# Nanobody design against a Lachnospiraceae DUF3850 domain-containing protein

Target sequence: MNIDKVMEDIKNGTIEHDLKILPEYFDDVQSGRKKFELRKNDRNYQPGDIFVLREWNGNYTGRFYIGSIGYVLEGCIEHGLIPGYCIFCW

Starting nanobody (numbered sequentially along the chain): EVQLVESGGGLVQAGGSLGLSCSASGLILGTLTDGWYRQAPGKQREFVARILSDGSTKYADTVKGRFTISRDNAKNTVYLQMNSLKPEDTAVYYCSSLERGVGIYWGQGTLVTVSS

Backbone model:
């Protein structure tokens, strides 16, 4: 139901990042315990971008979490984070 | 129950200015991202501007330097000041607001026509 509007917003570019998330981490995000994502920065994540995390366990389950990026930490050796990776939070 | 209501659209000559506003009810602006999009006839809706909870802003390249987004939290209202308008800016302008974990709300739109 709401997923249909989300899919439309992905298609028209309103949601910049459509990302898979495993069920375990989805529960952490939905509860508010997890407020960040560690990702390969192959999508040019920027503050203000709208993202959706779609729960996926080999198939999309229909659950999703939508938010906007507040801050992006680019990977570097000083952070112990492989260059080309980033952490973004909301 | 949630409503976003745009106002301020109209006809303006190229080079002119126009201010849009968007009042929200049933939703508090400024918690995540509020923004403006536009849709010209026969085209897809496109991003214009966003304002984040910390007040920082993002603009489409086509409007940078001409448009300014702002928000008045006390009035629960987001604004778009459009200067140096061009015929290419003609579109229906939509206010949007993101509610974390729920989705994106859209206003009904307000028409801006820029004549040459």
């Amino acid at each position: 139901m709401n997923i249909d509007k989300v899919m439309e917003d992905i298609k028209n570019g309103t949601i910049e990042h459509d990302l898979k998330i495993l069920p375990e981490y989805f529960d952490d995000v939905q509860s508010g315990r997890k407020k960040f994502e560690l990702r390969k920065n192959d999508r040019n994540y920027q503050p203000g971008d709208i993202f959706v995390l779609r729960e996926w366990n080999g198939n999309y389950t229909g659950r999703f979490y939508i938010g906007s990026i507040g801050y992006v930490l680019e990977g570097c050796i000083e952070h112990g984070l492989i260059p080309g990776y980033c952490i973004f939070c909301w | 129950e949630v409503q976003l209501v745009e106002s301020g659209g109209g006809l303006v000559q190229a080079g002119g200015s126009l201010g849009l506003s968007c009042s929200a009810s049933g939703l508090i602006l400024g918690t995540l991202t509020d923004g403006w999009y536009r849709q010209a006839p026969g085209k897809q809706r496109e991003f214009v501007a966003r304002i984040l909870s910390d007040g920082s802003t993002k603009y489409a390249d086509t409007v940078k330097g001409r448009f300014t987004i702002s928000r008045d939290n006390a009035k629960n209202t987001v604004y778009l000041q459009m200067n140096s308008l061009k015929p290419e800016d003609t579109a229906v302008y939509y206010c949007s607001s993101l509610e974390r974990g729920v989705g994106i709300y859209w206003g009904q739109g307000t028409l801006v026509t820029v004549s040459s």

All structures and binding effects described here come from computation, not from measurement.

## 1. Arg100Gln

Arg100Gln, in the binder's CDR3, is predicted to boost binding. Arginine lies against target Tyr65; glutamine keeps that contact and adds a hydrogen bond to the same residue, although binder Leu98 loses touch with target Ser68. A shorter, neutral side chain may be better placed to bond here. This mutant becomes the template, the design on which further changes are made.

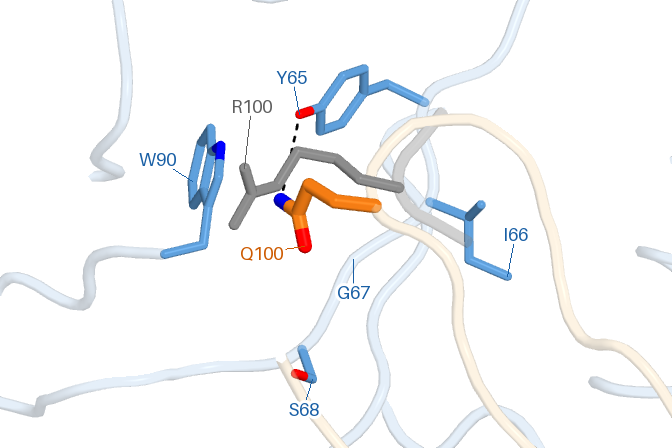
Arg100Gln near target Tyr65, Ile66, Gly67, Ser68 and Trp90, with the old side chain gray, the new one orange and target residues blue. Each close-up shows one of several predicted models, with close polar atoms joined by dashes; the discussion ignores those that don't recur across predictions.

## 2. Arg50Leu

With Arg50Leu in CDR2, computed binding goes down sharply. The template's arginine forms a salt bridge with target Glu16, hydrogen-bonds to the backbone of Thr14 and rests against Ile50. Leucine can supply neither polar interaction, which probably explains why the mutant cannot be placed reliably on the target.

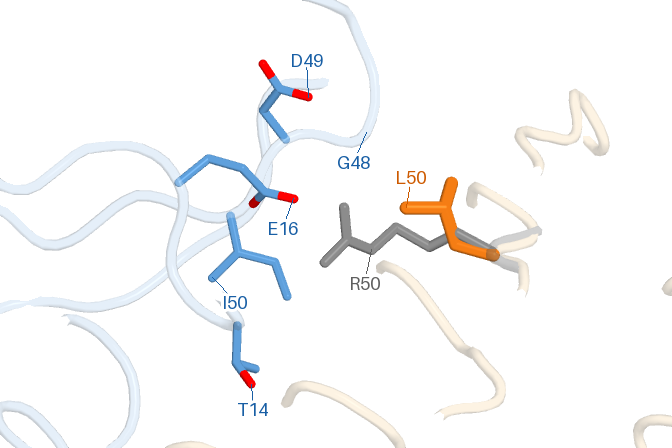
Arg50Leu laid onto the template's pose, with target Thr14, Glu16, Gly48, Asp49 and Ile50.

## 3. Leu32Met

Leu32Met, in CDR1, leaves predicted binding about the same. Leucine only grazes target Ser68, whereas methionine settles against Gly67, Ser68 and Trp90. Meanwhile, binder Leu98 trades target Ile50 for Ser68. The added contact brings no net benefit, and the template keeps Leu32.

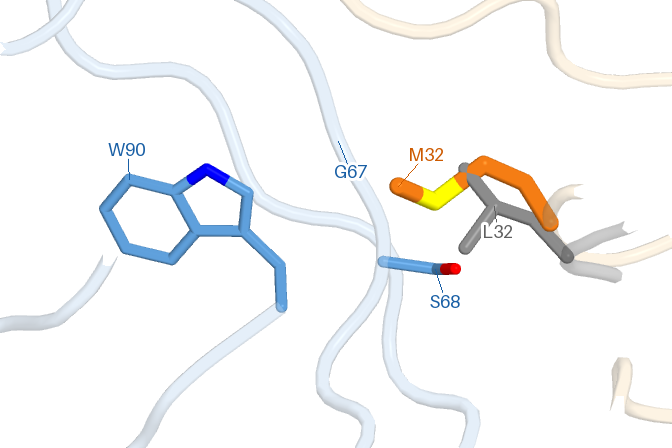
Leu32Met beside target Gly67, Ser68 and Trp90.

## 4. Val102Lys

Computed binding holds roughly steady with Val102Lys in CDR3. Both side chains make only glancing contact with target Met1 and Ile66. The position seems peripheral enough for a flexible, charged residue to turn toward solvent. Val102 stays in the template.

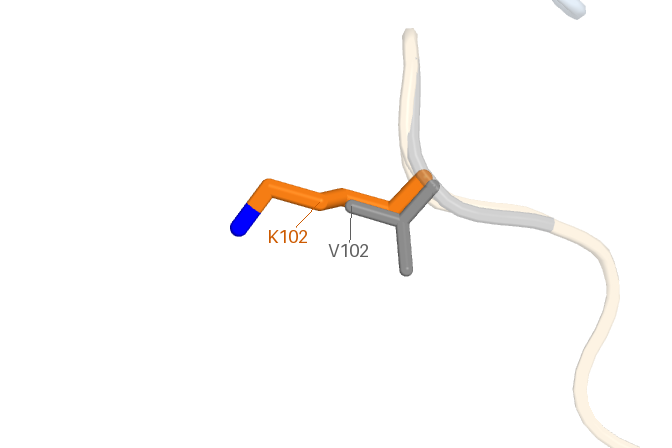
Val102Lys, with no target residue close enough to be drawn.

## 5. Gly101Asp

The CDR3 mutant Gly101Asp is expected to be a much weaker binder. Glycine makes a backbone-to-backbone hydrogen bond with Ile66, on a strand of the target. Aspartate loses this bond and touches target Met1 instead, while binder Ile104 moves from target Ile66 to Asp9 and Thr14. The added side chain appears to dislodge the loop from the strand.

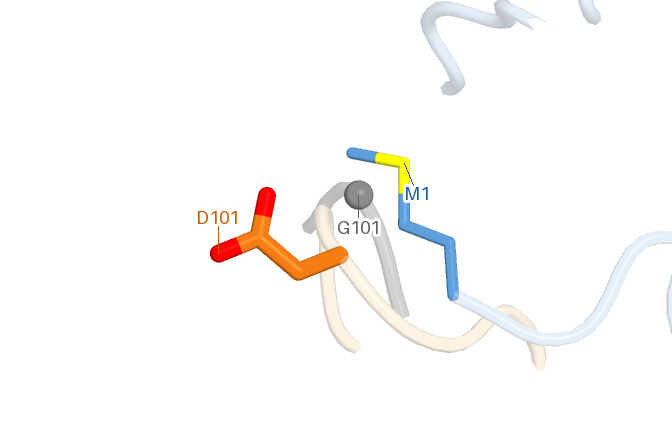
Gly101Asp near target Met1, with the template laid onto the mutant's pose.

## 6. Val102Trp

Val102Trp is predicted to diminish binding. Despite its size, tryptophan only brushes target Met1 and Ile66, as valine does. Binder Leu98 swaps target Ile50 for Ser68, but the same swap accompanies Leu32Met without a net cost, so the contacts do not clearly explain the decline.

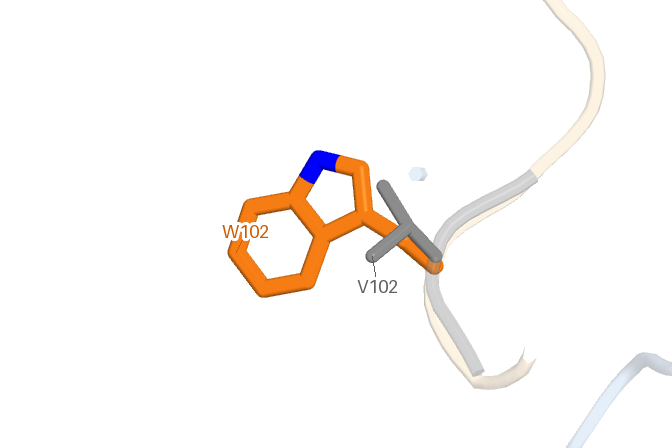
Val102Trp, with no target residue near enough to appear.

## 7. Thr33Glu

Computed binding goes down with Thr33Glu in CDR1. Glutamate preserves threonine's hydrogen bond to target Ser68 and adds contact with Gly48 and Ser68, and binder Leu32 and Leu98 also meet Ser68. However, binder Arg50 loses its hydrogen bond to the target's Thr14 backbone. The longer, acidic side chain may disturb that arginine, outweighing the new contacts.

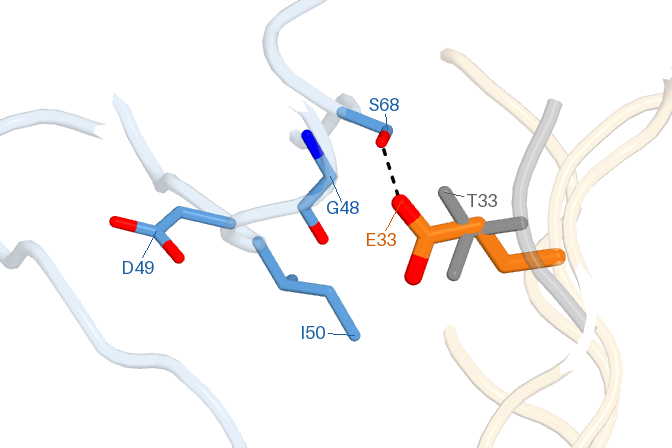
Thr33Glu with target Gly48, Asp49, Ile50 and Ser68.

## 8. Leu98Thr

Leu98Thr, in CDR3, is expected to give a weaker binder. Leucine covers target Ile50, Ile66 and Gly67, while the smaller, more polar threonine reaches only Gly67. Binder Ile104 shifts from target Ile66 to Ile15, and binder Arg50 again loses its bond to target Thr14. The target's isoleucines seem to need a larger nonpolar partner.

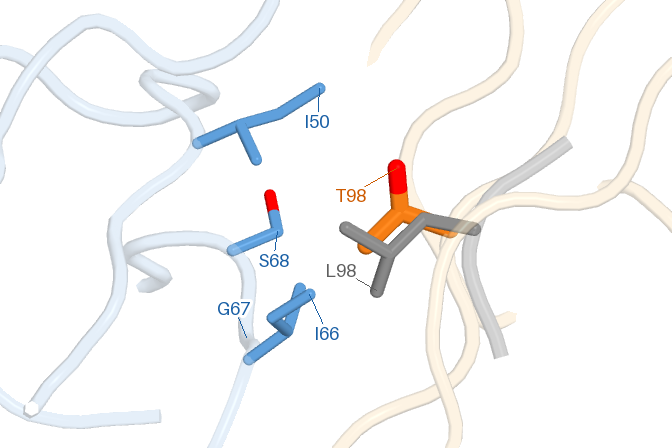
Leu98Thr facing target Ile50, Ile66, Gly67 and Ser68.

## 9. Leu98Asp

Leu98Asp is predicted to diminish binding severely, and no dependable binding arrangement emerges. In the template's pose, the change would put a carboxylate against target Ile50 and Ile66. Burying a charge on a hydrophobic patch is costly, a likely reason why aspartate fares even worse than threonine.

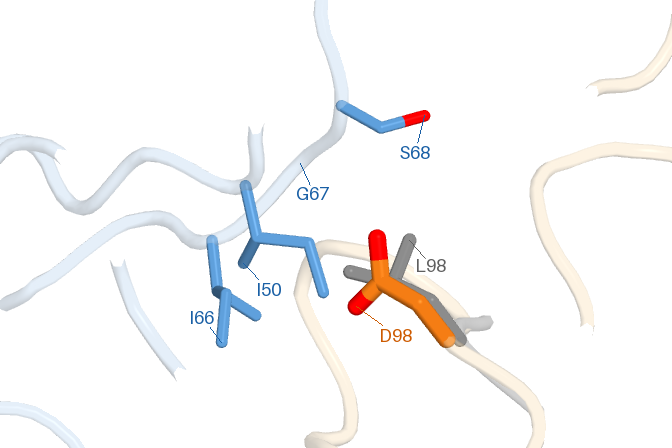
Leu98Asp laid onto the template's pose, with target Ile50, Ile66, Gly67 and Ser68.

## 10. Arg50Met

For Arg50Met, computed binding goes down. The nanobody shifts on the target, and methionine lands against Ser68, without arginine's links to Thr14, Glu16 and Ile50. Binder Tyr37 leaves target Thr14 to hydrogen-bond with the Gly48 backbone, and binder Phe47 meets target Pro47 and Gly48. Binder Thr33 loses its bond to target Ser68, and binder Leu52 comes away from target Gly48. Together with Arg50Leu, this suggests that arginine's polar interactions hold the pose in place.

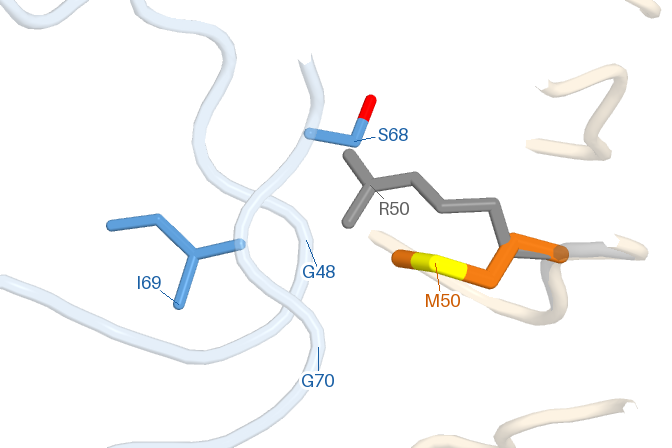
Arg50Met near target Gly48, Ser68, Ile69 and Gly70, with the template laid onto the mutant's pose.

## 11. Gly101Val

Gly101Val is expected to be a far weaker binder. Its position on the target is uncertain, so glycine's backbone bond to target Ile66 can no longer be counted on. Since charged aspartate and nonpolar valine both do badly, the loop probably needs glycine's small size or backbone freedom to approach the strand.

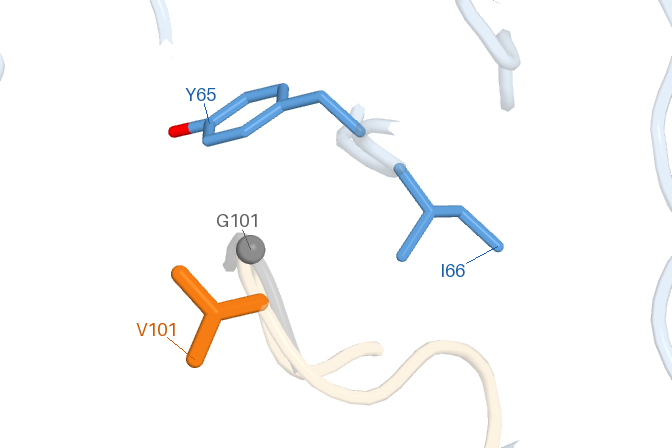
Gly101Val laid onto the template's pose, beside target Tyr65 and Ile66.

## 12. Ile104Val

Computed binding drops steeply with Ile104Val in CDR3. Isoleucine sits against target Ile50 and Ile66, but valine only skims these and Met1, Lys5, Asp9 and Thr14. Binder Leu98 also exchanges target Ile50 for Ser68. Valine is just one carbon smaller, which suggests that this hydrophobic patch needs to be filled closely.

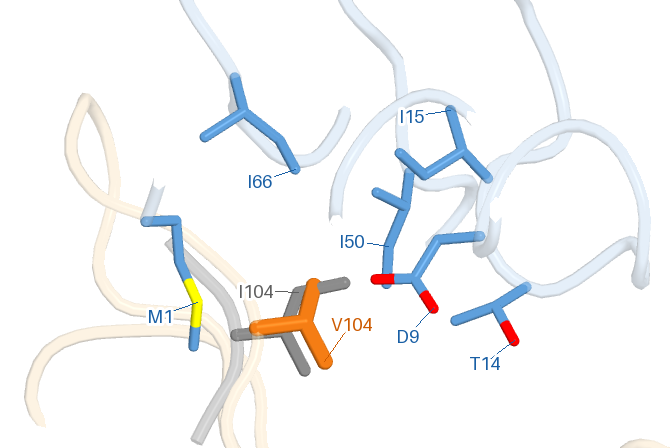
Ile104Val among target Met1, Asp9, Thr14, Ile15, Ile50 and Ile66.

## 13. Leu32Asn

With Leu32Asn, computed binding goes up. Leucine has only a faint contact with target Ser68, and asparagine has no consistent target contact at all, so the contacts do not account for the gain. A small polar residue may simply suit this edge of CDR1 better than leucine or methionine. The mutant, carrying Gln100 and Asn32, becomes the template.

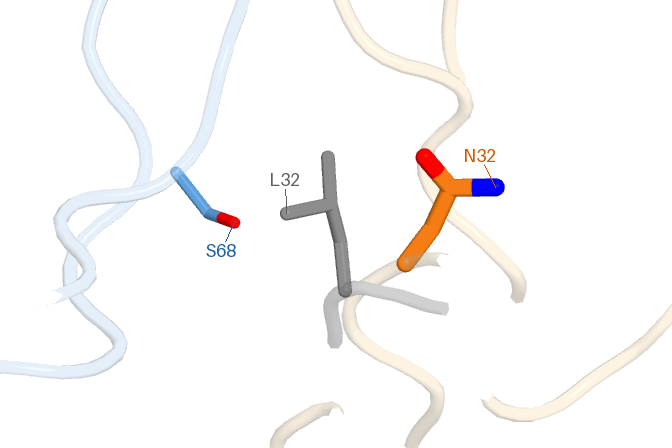
Leu32Asn near target Ser68.

## 14. Val102Leu

Val102Leu is expected to make a weaker binder. Leucine stays as marginal to target Met1 and Ile66 as valine, while binder Leu98 loses contact with target Ile50. The cause is unclear, although the results with leucine, tryptophan and lysine would fit a position where extra hydrophobic bulk is unhelpful and a flexible polar chain is tolerated.

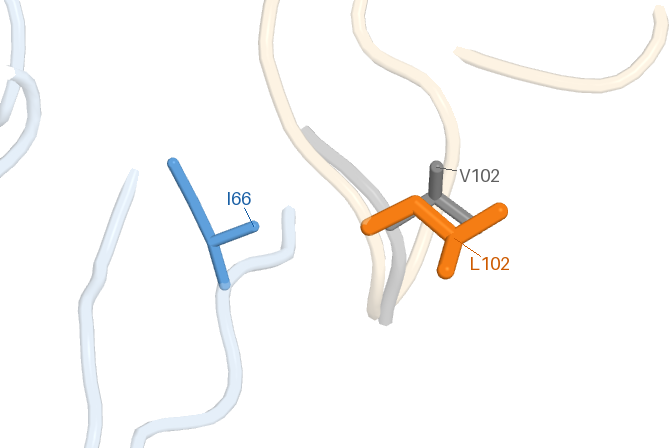
Val102Leu near target Ile66.

## 15. Leu52Tyr

Leu52Tyr, in CDR2, is predicted to diminish binding. Leucine rests on target Pro47 and Gly48. Tyrosine gives up Pro47 but keeps Gly48 and hydrogen-bonds to its backbone, and binder Thr33 draws closer to target Ser68. As with Thr33Glu and Leu98Thr, binder Arg50 loses its bond to the target's Thr14 backbone. Fitting the rigid ring may cost more than its new bond returns.

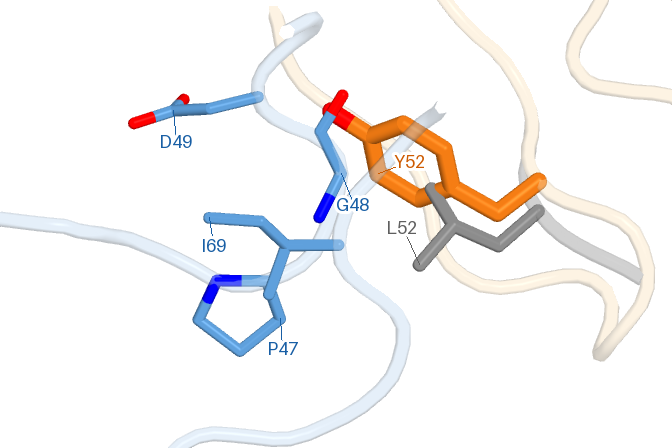
Leu52Tyr with target Pro47, Gly48, Asp49 and Ile69.

## 16. Leu52Met

Leu52Met is predicted to boost binding. Like tyrosine, methionine keeps target Gly48, gives up Pro47 and comes with closer contact between binder Thr33 and target Ser68. This time, binder Arg50 keeps its bond to target Thr14. A flexible, unbranched side chain may fit this target loop without disturbing its neighbors. The change is kept in the template.

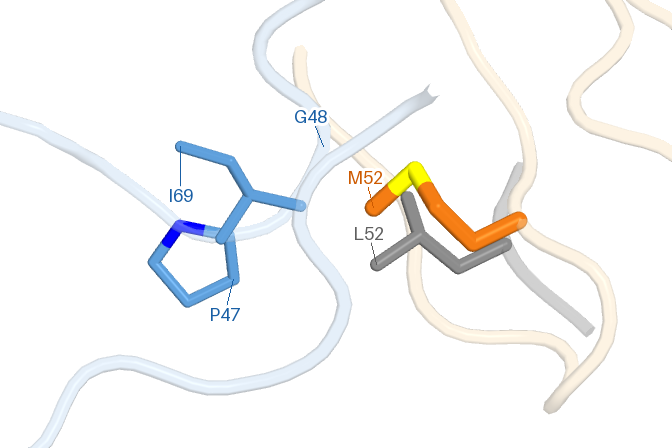
Leu52Met beside target Pro47, Gly48 and Ile69.

## The final design and what the target favors

The best design is Leu32Asn + Leu52Met + Arg100Gln. It is expected to be a much stronger binder than the starting nanobody, and its interface is modelled with confidence.

Final sequence: EVQLVESGGGLVQAGGSLGLSCSASGLILGTNTDGWYRQAPGKQREFVARIMSDGSTKYADTVKGRFTISRDNAKNTVYLQMNSLKPEDTAVYYCSSLEQGVGIYWGQGTLVTVSS

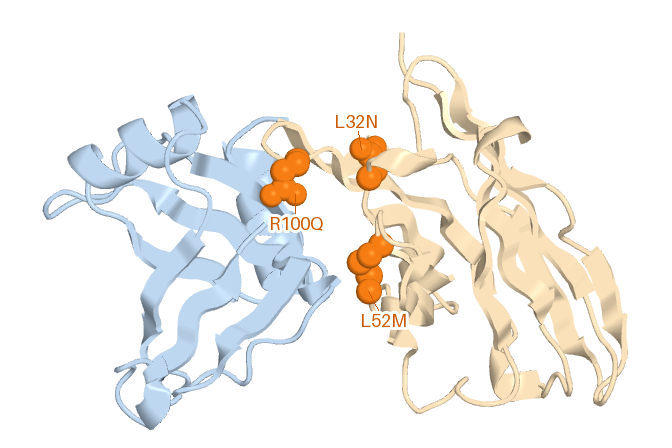
The final complex, with the target pale blue, the binder pale orange and the side chains that differ from the start as orange spheres.

The predictions favor a binder that covers the target's Ile50 and Ile66 with full-sized aliphatic side chains, here Leu98 and Ile104, and keeps Gly101 for the backbone bond to target Ile66. Beside that patch, they favor arginine at binder position 50, which pairs with target Glu16 and, in the final model, bonds to the backbone of Thr14 and Gly48.

Around this core, the preferred binder residues are threonine at 33, bonded to target Ser68, flexible methionine at 52, against target Gly48, and neutral, polar side chains at 32 and 100. In the final model, binder Gln100 lies against target Gly67 and Trp90 and bonds to the Ser68 backbone, having left Tyr65. Binder Arg45 and Lys58 form salt bridges with target Asp9 and Asp49, respectively, and binder Arg45, Tyr37 and Trp106 meet target Thr14, though these positions are untested.

The predictions argue against adding a side chain at binder position 101, shrinking 98 or 104, putting a charge at 98, making 50 nonpolar, or adding hydrophobic bulk at 102. They also disfavor new contacts at 33 or 52 that come at the expense of binder Arg50's bond to the target's Thr14 backbone.